User: A histidine sits on a short helix beside greasy strands in my target, the bacterial ethanolamine utilization protein EutN. What suits this site?

Target sequence: MIKATVLGPVWATKRLDGFPSGALLEVQRDETAERYVALDHLGSGPGDHVLVALGSAVAHHLPGSTPADALIIGVIDPPAPSATPNPQ

Starting minibinder: PHFDLAKLTVEDAKRMSDDDLDAFINQMIGRAVARGVPYSPGASVRRKRNIVGTTAALGMMEAGVEDEKIDDVAVVLFTRVLAHLRRQQ

Computed backbone of the complex, before any changes:
């Protein structure tokens, strides 16, 4: 399970047979800048902070034709109002 | 029933009855509300799914569950919770 930021939709030139209903989003891991293609059923958008399930869990529990490395589990709410914003 | 996020397994997630899924959803919403997450009973399926998914995943992380185990459980539960909530619409 990782924390990531949604960068935006992944552009596909062709709809694939067996592609699960949902959007494909590019997400960037907060700590490493590593990028993944994640399946989203939540309507996440650019700039959203998300929890993402990775690796063999996605392959084992989703159809094998899924063109995603990851599944968005949830969108994290912003910090509480009393929290200090991240510095520049 | 009461679910212990530290001990929840993939097999537990697969074996949940419809009543177990209702109890799990209510437990996660209750946990989130206790932590200040805004919630109303009229919330959409997407809102409910998001609260349950984030609360369960963060709860397993807080309990020290290994990352790979969290991923396995969350993928199964998230899929089952979504299907269950959609059937109740």
């Amino acid at each position: 399970m990782i924390k990531a930021t949604v960068l935006g939709p992944v552009w596909a030139t062709k709809r694939l047979d067996g592609f699960p209903s949902g959007a494909l989003l590019e997400v960037q891991r907060d700590e490493t800048a590593e990028r993944y293609v994640a399946l989203d059923h939540l309507g996440s958008g650019p700039g959203d902070h998300v929890l993402v399930a990775l690796g063999s869990a996605v392959a084992h529990h989703l159809p094998g034709s899924t063109p995603a490395d990851a599944l968005i589990i949830g969108v994290i709410d912003p910090p509480a109002p009393s929290a200090t914003p991240n510095p520049q | 029933p009461h679910f212990d996020l530290a001990k929840l397994t993939v097999e537990d997630a697969k074996r949940m009855s419809d009543d177990d899924l209702d109890a799990f959803i209510n437990q996660m919403i209750g946990r989130a509300v206790a932590r200040g997450v805004p919630y109303s009973p009229g919330a959409s399926v997407r809102r409910k799914r998001n609260i349950v998914g984030t609360t369960a995943a963060l709860g397993m992380m807080e309990a020290g569950v290994e990352d790979e185990k969290i991923d396995d459980v969350a993928v199964v539960l998230f899929t089952r919770v979504l299907a269950h909530l959609r059937r109740q619409q």

Model: That histidine is the target's H61, and the neighbouring strands carry target L51, L71 and I73. The 89-residue binder covers the site with helices 3 and 4. All structures and binding outcomes here are computed predictions, not measurements. Each trial is made from and compared with the working design, the best so far.

User: What does E68R+D71L do on the binder's helix 4?

Model: It ranks worse. Binder D71 hydrogen-bonds to the target backbone at M1 and L54, which a leucine side chain cannot do. The pose shifts, with leucine against target A53, A57, V58 and H61, and arginine against A57. The lost bonds may help hold the helix in position, though neither change is tested alone.

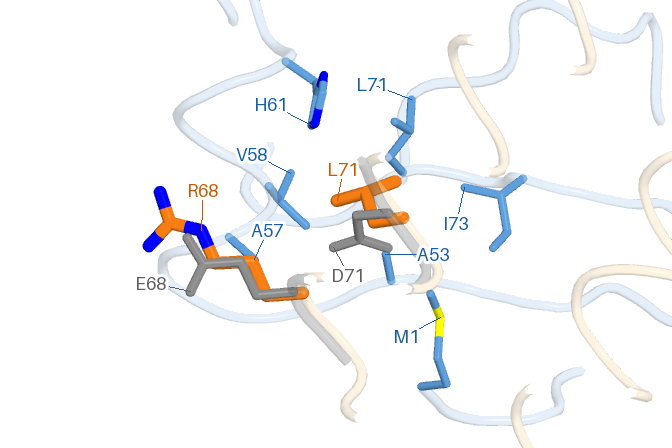
D71L+E68R near target M1, A53, A57 and H61, with the old binder overlaid on the new pose, old side chains gray, new ones orange and target residues blue. In every panel, a dashed line is a polar contact in that particular model; the discussion ignores those that don't recur across predictions.

User: And A57I+L58M on helix 3?

Model: The pair is predicted to be very harmful. The original alanine touches target M1 and the leucine meets target L51. The variant cannot be placed reliably, so crowding is only a guess.

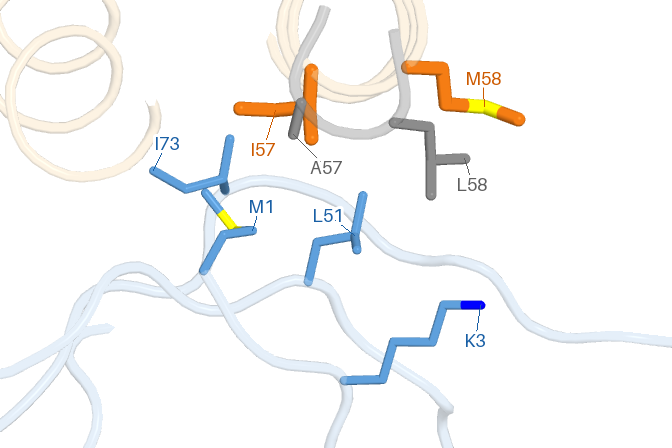
A57I+L58M with target M1, K3, L51 and I73.

User: How about T54F+D72L?

Model: It is strongly disfavored by the calculation. Binder T54, on helix 3, lies against target L51 and G74, while binder D72, on helix 4, grazes target A57 and H61. Again no dependable pose emerges. Phenylalanine may be too large so near the strands, but the leucine could contribute.

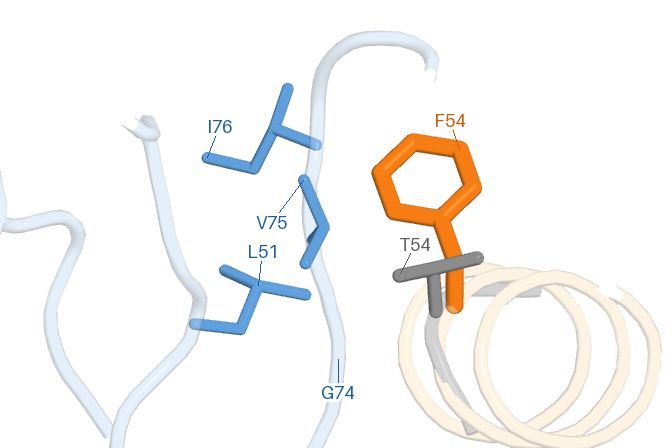
T54F with target L51, G74, V75 and I76.

User: What happens with A57I+V75W?

Model: This is predicted to diminish binding. Isoleucine keeps alanine's contact with target M1 and adds L51. On helix 4, tryptophan trades valine's contacts with target A57 and L71 for H60, keeping H61. The binder shifts and its A74 leaves target I73, suggesting the ring fits poorly where valine sits.

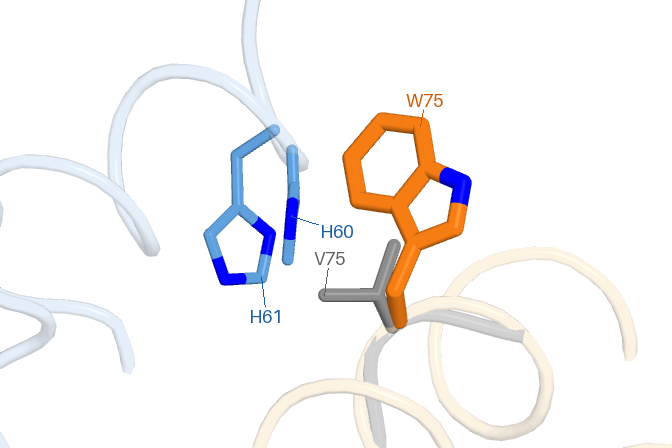
V75W beside target H60 and H61, with the old binder overlaid on the new pose.

User: And N50Q+L58S?

Model: It ranks worse. On helix 3, N50 hydrogen-bonds to the backbone of target V75. The longer glutamine keeps touching that residue but loses the bond, and serine hardly reaches target L51. Either loss could be responsible.

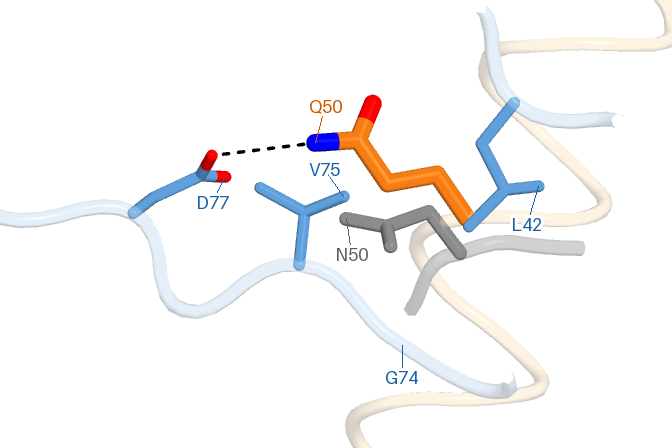
N50Q with target L42, G74, V75 and D77.

User: What about R46V+L58K?

Model: Together they are predicted to be harmless, with no gain. On helix 3, valine rests against target L42, which arginine only skims, while lysine largely gives up leucine's contact with target L51. The effects may offset each other, and neither change is kept.

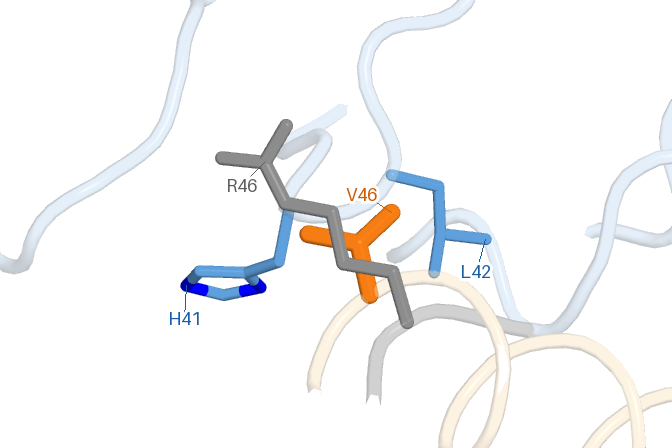
R46V beside target H41 and L42.

User: What does R47K do?

Model: It ranks about the same and is set aside. Helix 3 loses its salt bridge to target D77, and lysine finds no lasting partner. That charge pair apparently contributes little, as is common where water competes for the charges.

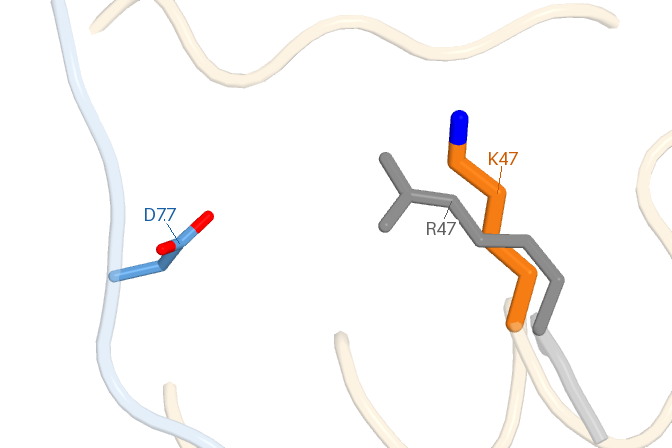
R47K near target D77.

User: How does D72H fare?

Model: It is predicted to boost binding. Aspartate only brushes target A57 and H61, whereas histidine settles against both and hydrogen-bonds to H61. A ring offering both a flat surface and polar nitrogens plausibly suits this meeting of helix 4 and the target helix. D72H enters the working design.

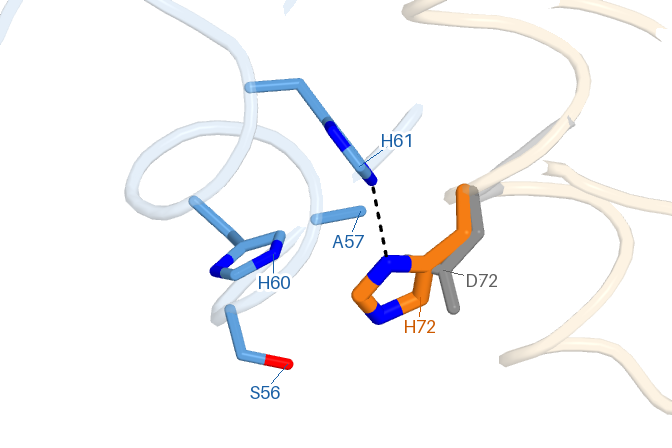
D72H with target S56, A57, H60 and H61.

User: From there, what does N50Y do?

Model: It ranks far worse. Tyrosine hydrogen-bonds to target D77 in place of asparagine's bond to the target V75 backbone, and binder T54 loses its packing with target L51 and G74. The ring probably disturbs how helix 3 sits.

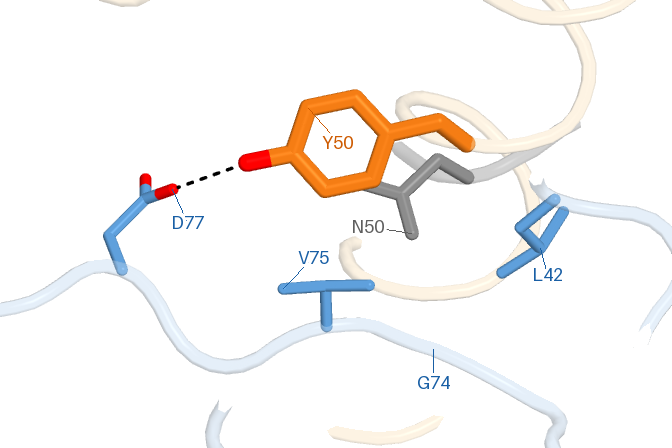
N50Y with target L42, G74, V75 and D77.

User: And N50G?

Model: Glycine is predicted to be harmful. It loses the same bond and merely grazes target L42. Binder T54 picks up a bond to the target V75 backbone, apparently without compensating. Since both larger and smaller replacements fall behind, asparagine's reach and amide seem to matter.

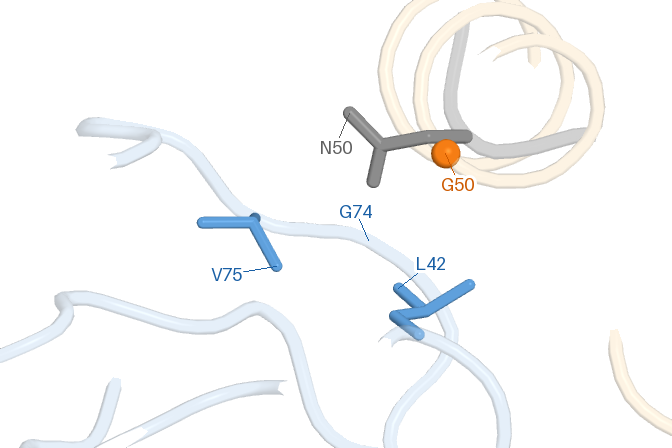
N50G with target L42, G74 and V75.

User: What comes of R49L+V75I?

Model: The pair is predicted to be helpful. On helix 3, leucine retains arginine's contact with target L42, though not H41. Isoleucine keeps valine's contacts with target A57, H61, L62 and L71 and adds A53 and V58, while binder H72 now reaches target H60. The extra carbon may fill that hydrophobic hollow better, but the credit cannot be divided. Both changes join the working design.

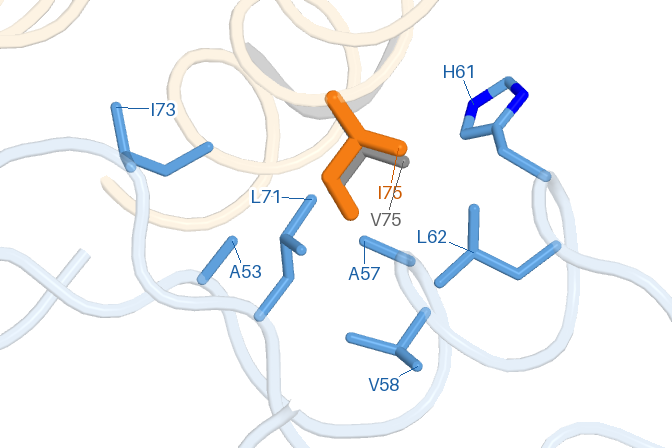
V75I among target A53, A57, V58, H61, L62 and L71.

User: How about A57M+F78W?

Model: It is predicted to diminish binding sharply. Methionine presses against target M1, which alanine now only skims. On helix 4, tryptophan keeps phenylalanine's contacts with target H41, L71 and I73 but loses L42. Excess bulk is possible, though these modest differences do not explain so large a drop.

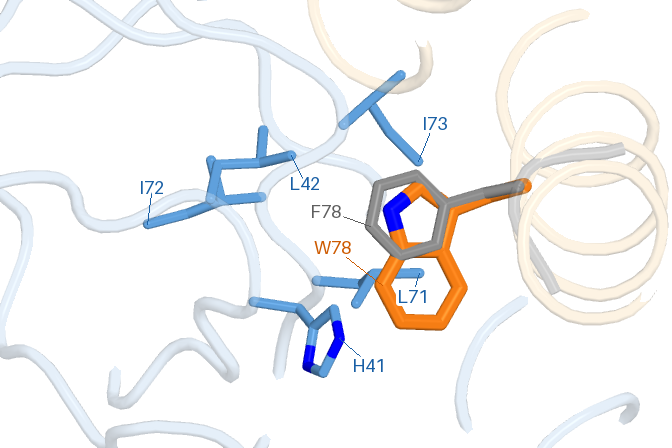
F78W with target H41, L42, L71 and I73.

User: And H2K+H72S?

Model: This is disfavored by the calculation. Binder position 2, in a loop, has no stable target contact either way. Serine gives up histidine's contact with target H60 and its bond to H61, and binder I75 loses target L62. Position 72 is the likelier cause, consistent with the D72H trial.

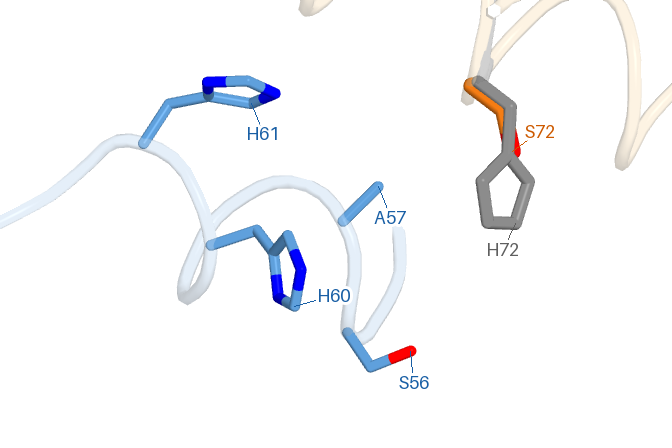
H72S with target S56, A57, H60 and H61.

User: What does E68D do?

Model: It is predicted to be harmless, but brings no advantage and is not kept. The shorter acid loses glutamate's hydrogen bond to target S56, while binder D71 gains one to the target L54 backbone. The lost bond seems minor or compensated.

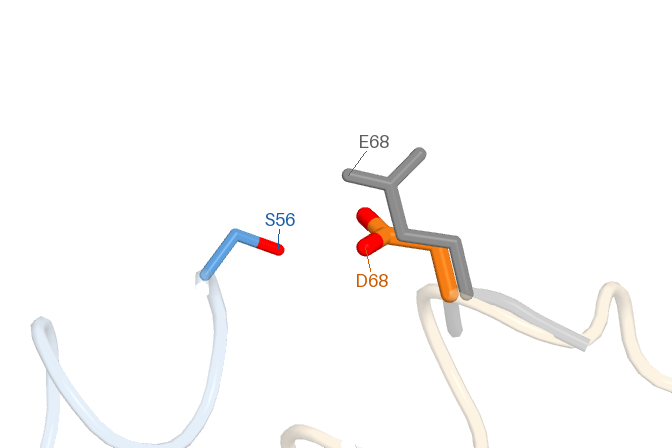
E68D beside target S56.

User: How does L49E+G53Y fare?

Model: The pair ranks far worse. On helix 3, glutamate gives up leucine's contact with target L42, while tyrosine leans on target I73, which glycine scarcely reaches. Binder N50 and F78 also lose target L42, and binder A74 loses target I73. A negative charge may suit this greasy patch poorly, or the ring may wedge the surfaces apart, and the trial cannot separate the two.

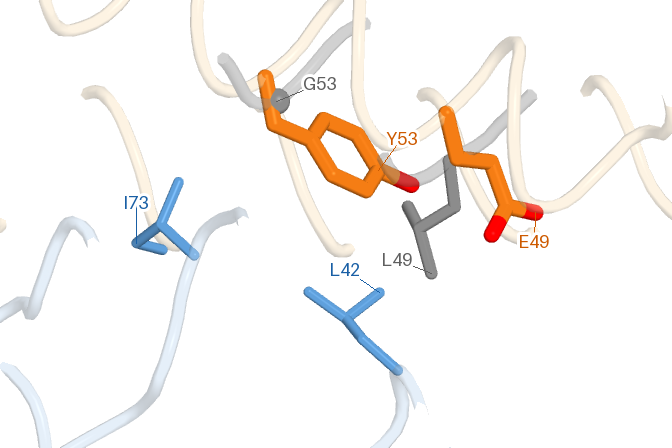
L49E+G53Y with target L42 and I73.

User: And T54V?

Model: It ranks level with the working design, so threonine stays. Threonine touches target L51, G74, V75 and I76, while the similarly sized valine keeps only G74. The contacts do not explain the tie, but the hydroxyl appears dispensable.

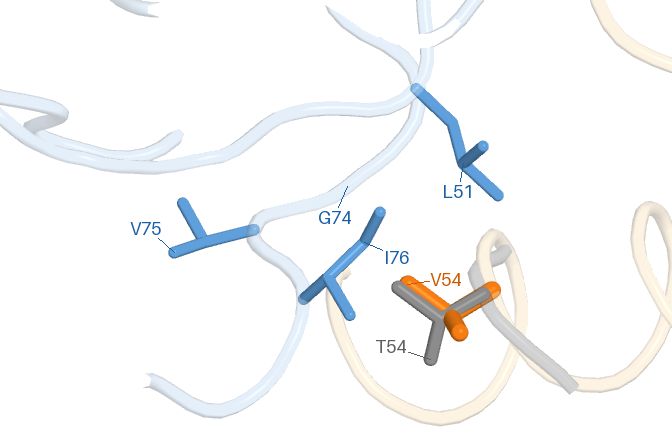
T54V with target L51, G74, V75 and I76.

User: What about K14A+R86L?

Model: These changes are predicted to be harmless, with no benefit, and are left out. Binder K14 on helix 1 only grazes target H61, as binder R86 on helix 4 does target H41. Neither replacement stays in touch with the target, and binder L82 loses target H41. Both positions seem peripheral to the interface.

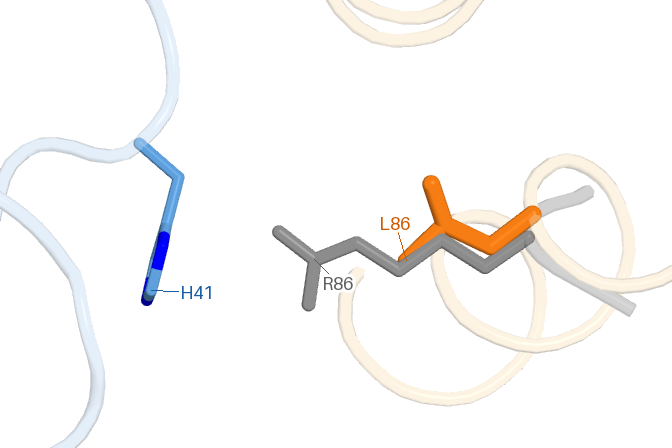
R86L near target H41.

User: Which design comes out best?

Model: The one carrying R49L+D72H+V75I. It ranks far better than the start, and its interface is predicted with confidence.

Final sequence: PHFDLAKLTVEDAKRMSDDDLDAFINQMIGRAVARGVPYSPGASVRRKLNIVGTTAALGMMEAGVEDEKIDHVAIVLFTRVLAHLRRQQ

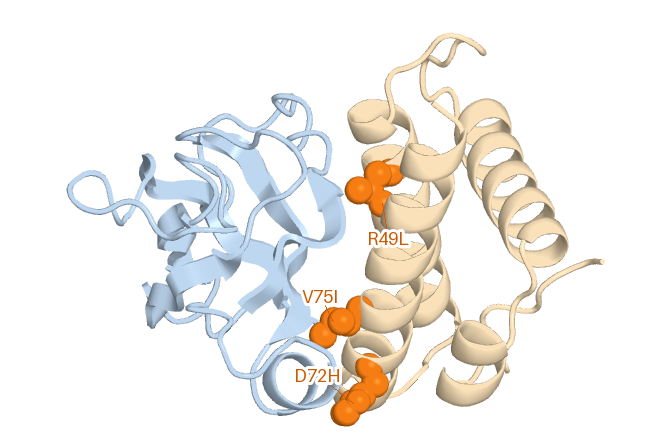
The whole final complex, with the target pale blue, the binder pale orange and the side chains of R49L+D72H+V75I as orange spheres.

User: So what does this target want from a binder?

Model: The predictions favor close hydrophobic packing with a few well-placed hydrogen bonds. On binder helix 4, that means histidine at 72 bonding to target H61, and a branched aliphatic side chain such as isoleucine at 75, between the target's helix and strands. The best design also keeps aspartate at 71, bonding to the target M1 backbone, and phenylalanine at 78, against target H41, L42, L71 and I73.

On binder helix 3, the predictions favor asparagine at 50 for the target V75 backbone, with leucine at 49 against target L42 and a compact threonine or valine at 54. Binder positions 14, 46, 47, 68 and 86 appear more tolerant, at least of some changes.

The main thing to avoid is bulk where the surfaces already meet. Designs with aromatic rings at binder 50, 53 or 54, tryptophan at 75 or 78, or larger residues at 57 all rank worse, as do those with glutamate at 49 or leucine at 71. Apart from position 50, these warnings come from paired changes, so the blame on any single residue remains an inference.